Variants of a minibinder against a bacterial integron gene cassette protein

The target is an integron gene cassette protein from bacteria.

Target sequence: MPKILSEPQQSLVSKLKSGAKLHHDLATGLFRLHDGPLRRSVHPATVQSLLAAGVMRKSLAGDCSLA

Starting binder sequence: SEAEEAAKIEIIIDAFMMGVFKILAVVEKKGLTASSPETREGAEETAKEVHRLIKELGVSKEKVKERAVQEATFQIADRPENAEIWRKVLALL

Folding the sequences together gives this model.
């Protein structure tokens, strides 16, 4: 089923498809994206909505990946 | 060392990011604007915590501000509708 993703959602999905890694730091609650040498935090609403839609899944260790 | 200071700065940037994301969550949940008292109070709370950590960890305030501006710039590009909130918190650092 095609989905209409917001620009932040589509950007995150595209980065994950390209090999970037997303990790939920359980100590701080931040979602950290590692895209080669680039590291930044991702707005939680972007990640939470993709998780709720089933587009992403999160492991018990906090690793987030496309479903 | 420089590596130790950089690590301490990132701890402080985590606190800054957590504070702003908390403000954004409240604003969205309650349908508030960037001008709301909740935004002002959250921005003040976030800045106070950042300043406390700068003092506690003994790092350069200027380097913390530079890193905070870098992070906010990415966040504003990602979600331009949040620019005013990011700028309000930055203005208090």
């Amino acid at each position: 089923m095609p989905k209409i993703l917001s620009e932040p959602q589509q950007s995150l999905v595209s980065k994950l498809k390209s090999g970037a890694k997303l990790h939920h730091d359980l100590a701080t609650g931040l979602f950290r994206l590692h895209d080669g040498p680039l590291r930044r935090s991702v707005h939680p609403a972007t990640v939470q909505s993709l998780l709720a839609a089933g587009v992403m899944r999160k492991s018990l260790a906090g690793d987030c990946s496309l479903a | 060392s420089e590596a130790e200071e950089a690590a301490k700065i990132e701890i402080i940037i985590d606190a800054f990011m957590m504070g702003v994301f908390k403000i954004l969550a409240v604003v969205e949940k309650k349908g508030l604007t960037a001008s709301s008292p909740e935004t002002r109070e959250g921005a003040e709370e976030t800045a106070k915590e950042v300043h406390r950590l700068i003092k506690e960890l003994g790092v350069s305030k200027e380097k913390v501000k530079e890193r905070a501006v870098q992070e906010a710039t990415f966040q504003i590009a990602d979600r331009p509708e949040n620019a005013e909130i990011w700028r309000k918190v930055l203005a208090l650092l």

Every structure and binding outcome described here is a computational prediction, not a measurement.

The first trial, Met18Thr in helix 1 of the binder, is predicted to be helpful. Methionine lies against target Thr28 and Leu30, whereas the shorter, polar threonine hydrogen-bonds to the backbone of Thr28. Nearby, binder Asp14 gains contact with target Thr28 and loses its salt bridge to target Arg32. The benefit may come from a closer fit around this target loop. The variant becomes the current lead.

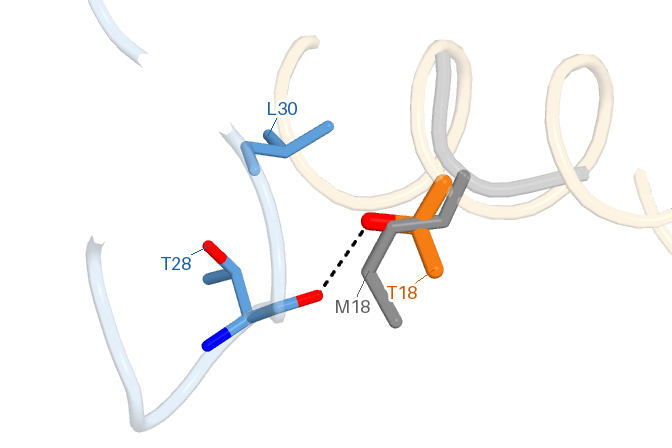
Met18Thr beside target Thr28 and Leu30, with the old side chain in gray, the new one in orange and target residues in blue. Here and below, any dashes link polar atoms that lie close in one sampled model; the text follows the consensus of the predictions, so the two can differ.

Glu44Arg, in helix 2, ranks lower than the current lead and is set aside. Neither side chain makes lasting contact with the target. Binder Asp14 regains its salt bridge to target Arg32 while binder Thr18 loses its hydrogen bond, so the effect appears indirect.

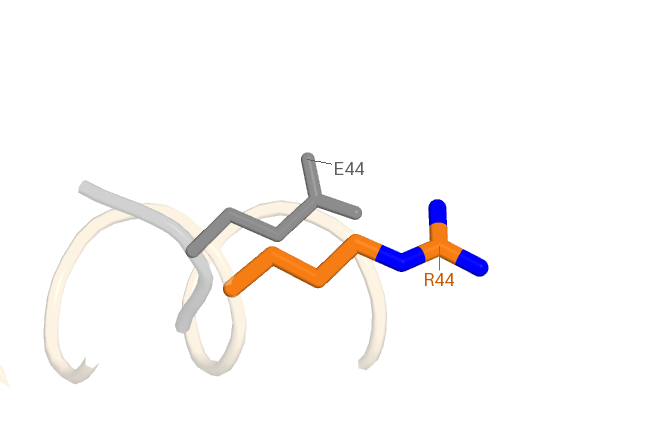
Glu44Arg, with no target residue near enough to draw.

Together, Phe74Gln and Gln75Thr in helix 3 are predicted to diminish binding greatly. Gln74 still rests against target Arg40, but Thr75 only grazes target Ser41, losing the hydrogen bond that glutamine makes to its backbone. Binder Arg79 also loses its packing with target Pro8. Threonine may be too short to reach the strand backbone, although the trial does not separate the two mutations.

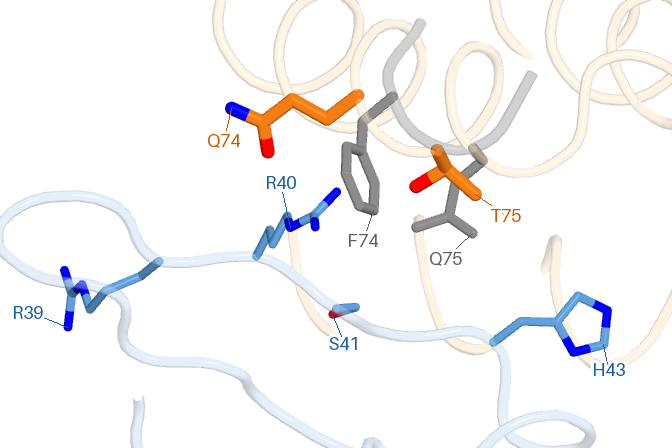
Phe74Gln and Gln75Thr with target Arg39, Arg40, Ser41 and His43.

The next trial pairs Asp78Glu in helix 3 with Asn82Arg in helix 4, and it ranks far lower. In the current lead, Asp78 brushes target Pro8 and Asn82 brushes target His43. With both side chains lengthened, the binder can no longer be placed reliably on the target. Crowding is possible, but such faint contacts do not establish a cause.

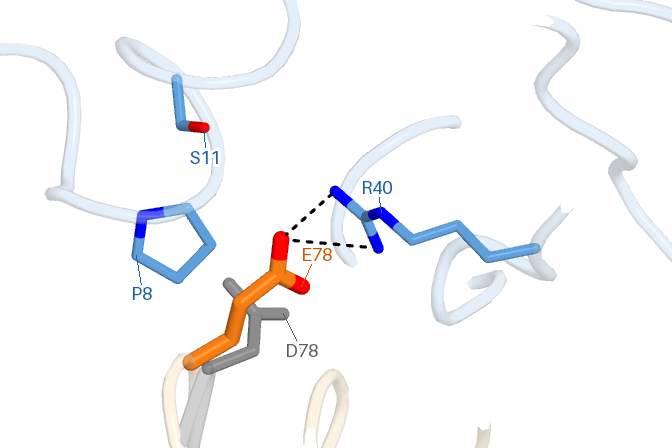
Asp78Glu with target Pro8, Ser11 and Arg40.

Met17Tyr, in helix 1, is predicted to be very harmful. Methionine makes nonpolar contact with Leu30 on a target strand, while the tyrosine variant has no well-defined binding arrangement. A rigid ring may not fit where the flexible methionine chain does.

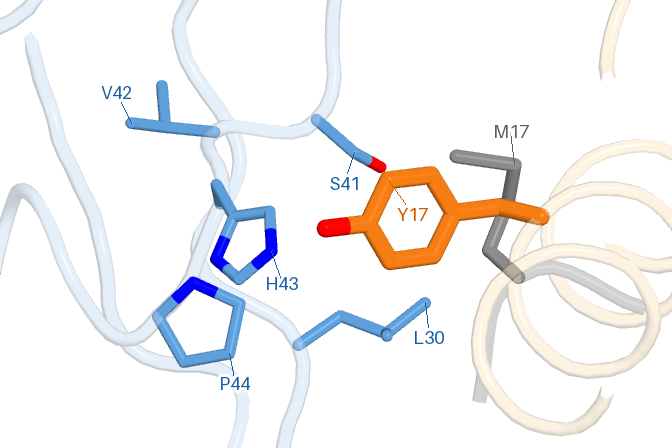
Met17Tyr with target Leu30, Ser41, Val42, His43 and Pro44.

Further along helix 1, Leu24Ile ranks far below the current lead. Both isomers make only marginal contact with target His43, so the contacts do not explain the result. Isoleucine branches closer to the backbone, which might disturb the helix or its packing within the binder.

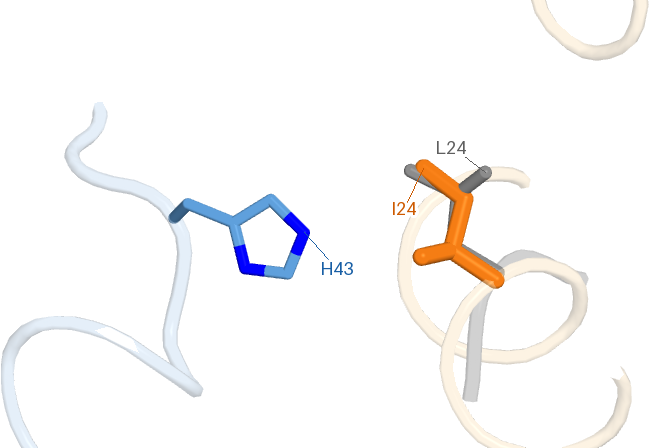
Leu24Ile beside target His43.

In helix 3, Glu71Asn is predicted to diminish binding. Glutamate forms a salt bridge with target Arg32, whereas the shorter, neutral asparagine has no persistent partner on the target. This suggests that the position benefits from a negative charge with enough reach to meet the arginine.

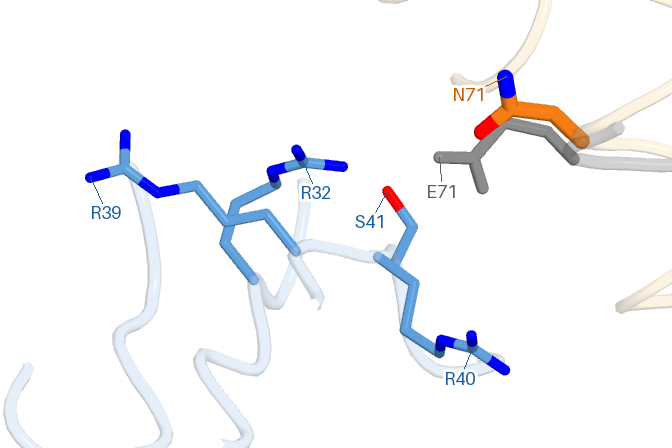
Glu71Asn with target Arg32, Arg39, Arg40 and Ser41.

Combining Phe74Glu with Arg79Trp, in the loop after helix 3, is predicted to be highly harmful. In the current lead, Phe74 lies against target Arg40, and Arg79 contacts target Pro8 and His43 while hydrogen-bonding to target Thr46. The variant's placement is uncertain, despite the acid introduced near Arg40. Losing either the nonpolar surface at 74 or the long, polar arginine at 79 could be responsible.

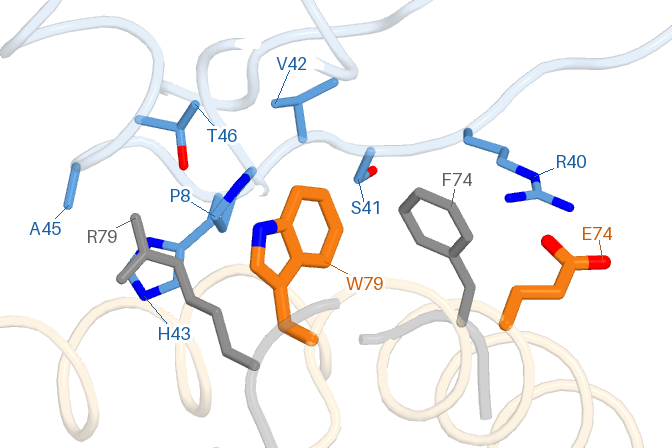
Phe74Glu and Arg79Trp with target residues including Pro8, Arg40, His43 and Thr46.

Met17Phe ranks much lower than the current lead. The methionine contact with target Leu30 gives way to a complex that cannot be modelled with confidence. Since phenylalanine and tyrosine both fare badly, the likely problem is the aromatic ring rather than the tyrosine hydroxyl.

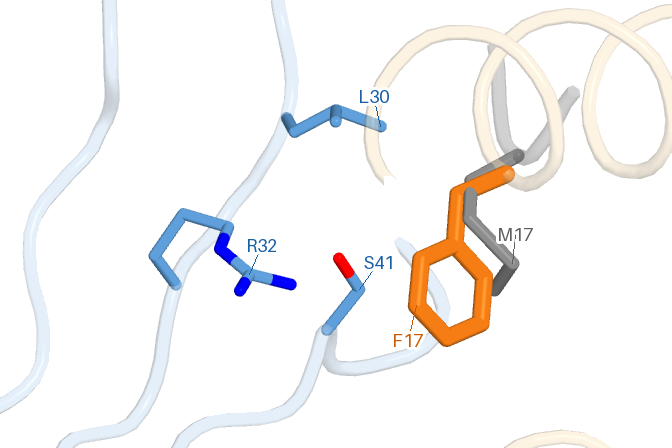
Met17Phe with target Leu30, Arg32 and Ser41.

Phe74Leu, in helix 3, is predicted to boost binding. Leucine keeps the packing against target Arg40, and binder Asp78, one helical turn away, gains a salt bridge to that arginine. The smaller nonpolar side chain may support the arginine's hydrocarbon stem while letting its charged tip reach the aspartate. The current lead now carries Met18Thr and Phe74Leu.

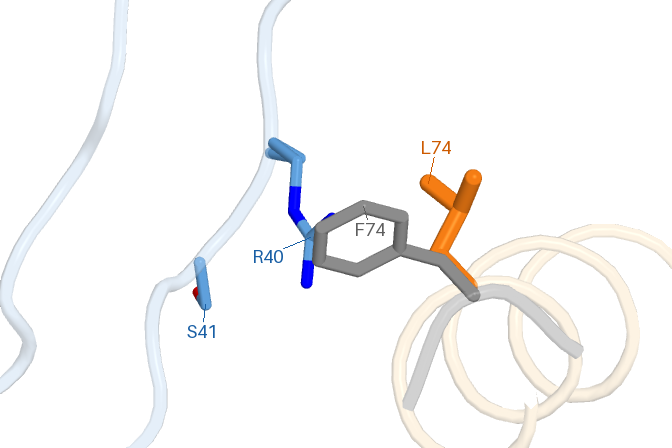
Phe74Leu with target Arg40 and Ser41.

Phe21Tyr, in helix 1, is predicted to be harmless, ranking about level with the current lead. Either ring sits against target Leu30, Ser41, His43 and Pro44, and this preserved packing may explain the tolerance. Hydrogen bonds from binder Thr18 to target Thr28 and from binder Glu28 to target His43 disappear without evident net cost. The current lead keeps phenylalanine.

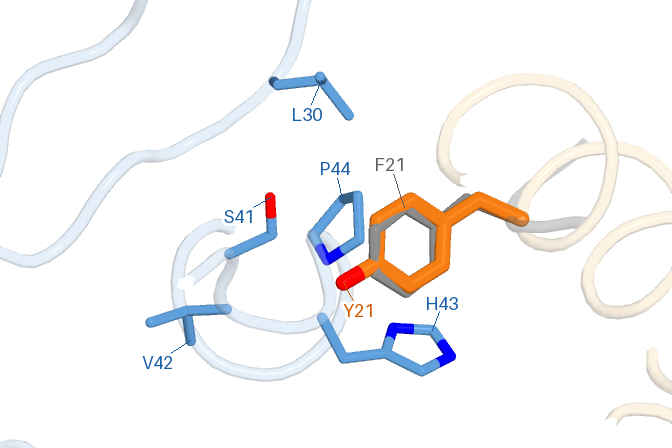
Phe21Tyr with target Leu30, Ser41, Val42, His43 and Pro44.

With Asp78Tyr, the design ranks far lower. Aspartate pairs with target Arg40 in the current lead, and the tyrosine variant has no dependable position on the target. Loss of the negative charge, the added bulk or both could account for this.

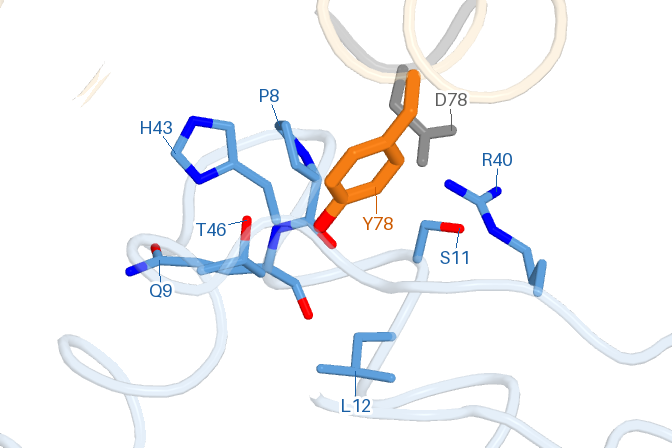
Asp78Tyr laid onto the current lead's pose, with target residues including Pro8, Arg40 and His43.

Glu28Ala in helix 1 and Gln75Asn in helix 3 are jointly predicted to diminish binding sharply. Binder Glu28 hydrogen-bonds to target His43, and binder Gln75 to the backbone of target Ser41; after mutation the binding mode is unresolved. The alanine side chain cannot hydrogen-bond and asparagine may fall short of the strand, but their separate effects are unknown.

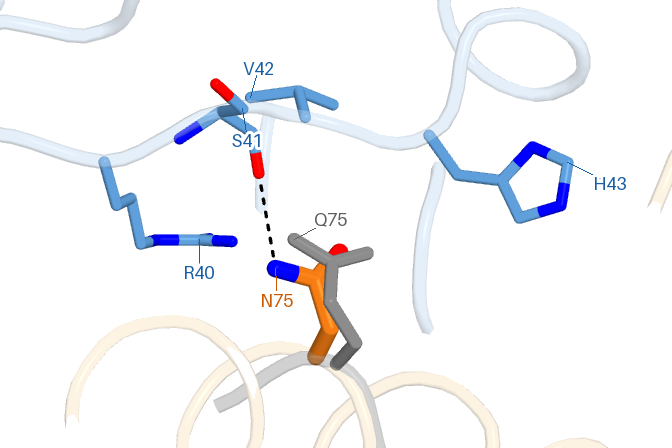
Gln75Asn with target Arg40, Ser41, Val42 and His43.

A trial of Asp78Trp with Arg79Ala is predicted to be very harmful. It removes both the acid that pairs with target Arg40 and the arginine that spans target Pro8, His43 and Thr46, and no reliable complex emerges. Either loss, or the size of tryptophan, might be the cause.

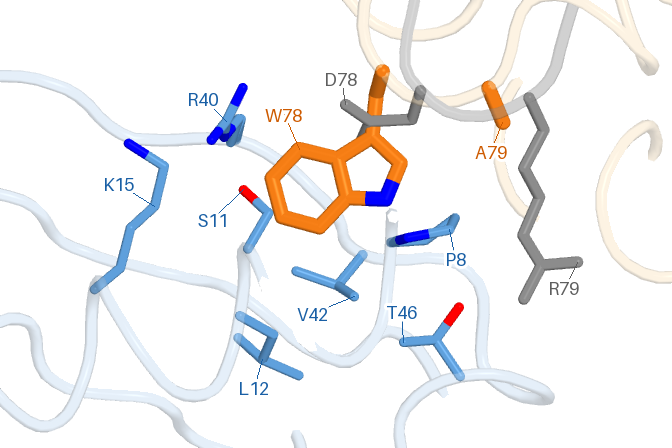
Asp78Trp and Arg79Ala with target residues including Pro8, Arg40 and Thr46.

Leu74Arg with Arg79Asp ranks far below the current lead, and the binder's placement becomes uncertain. A positive charge replaces the leucine beside target Arg40, where repulsion is plausible. Aspartate is also probably too short to reproduce the contacts of Arg79 with target Pro8, His43 and Thr46. Neither mutation can be singled out.

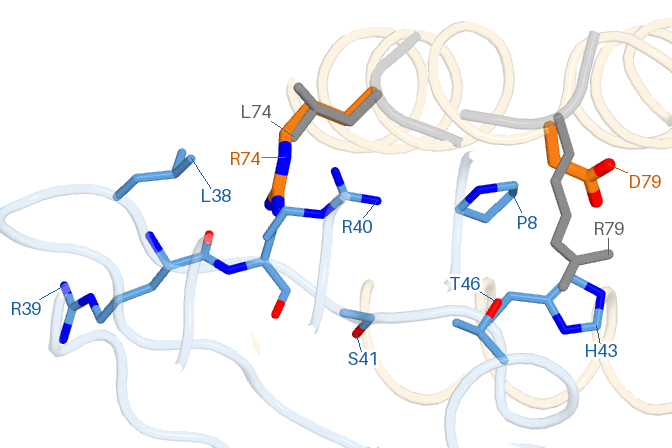
Leu74Arg and Arg79Asp laid onto the current lead's pose, with target residues including Pro8, Arg40, His43 and Thr46.

Glu41Lys and Glu44Arg, both in helix 2, are together predicted to be helpful and are carried forward. Neither position engages the target consistently before or after mutation, so the contacts offer no explanation. The charge reversals may act through the binder's own electrostatics. Glu44Arg alone ranks lower on an earlier lead, but Glu41Lys is never tested alone, so the gain belongs to the pair.

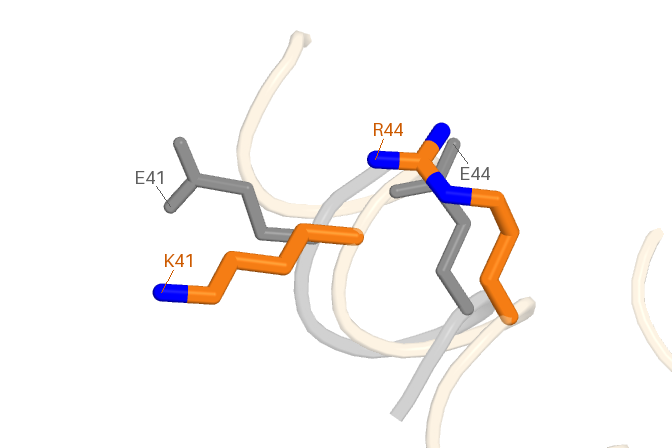
Glu41Lys and Glu44Arg, with no target residue near enough to draw.

The best design overall carries Met18Thr, Glu41Lys, Glu44Arg and Phe74Leu. It ranks far higher than the starting binder, and its interface is predicted with confidence.

Final binder sequence: SEAEEAAKIEIIIDAFMTGVFKILAVVEKKGLTASSPETRKGARETAKEVHRLIKELGVSKEKVKERAVQEATLQIADRPENAEIWRKVLALL

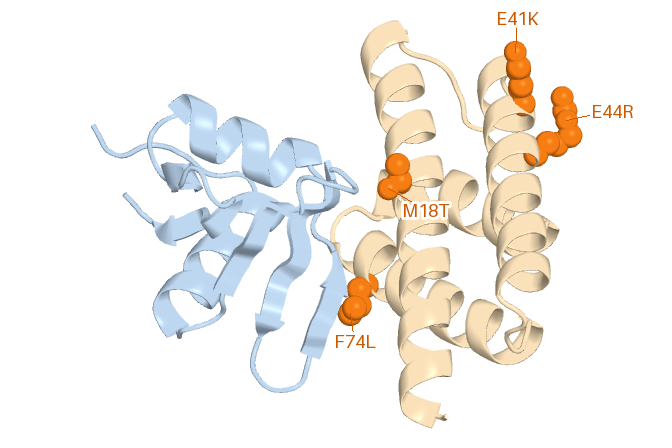
The final complex, with the target in pale blue, the binder in pale orange and side chains that differ from the start as orange spheres.

The predictions favor a binder whose helix 1 covers target Leu30 and the surface around it. Binder position 17 suits a flexible methionine, and position 21 accepts phenylalanine or tyrosine against target Leu30, Ser41, His43 and Pro44. On either side, binder Asp14 lies against target Thr28 and Leu30, and binder Glu28 hydrogen-bonds to target His43. Threonine is preferred to methionine at 18, although its hydrogen bond is not among the final design's contacts.

Along helix 3 and the following loop, the predictions favor acids at binder positions 71 and 78 to pair with target Arg32 and Arg40, respectively, and leucine at 74 against Arg40. They also favor keeping binder Gln75 for the backbone of target Ser41 and binder Arg79 for target Pro8, His43 and Thr46, though that evidence comes only from paired mutations. They disfavor aromatic rings at binder positions 17 and 78, isoleucine at 24 and the short, neutral asparagine at 71.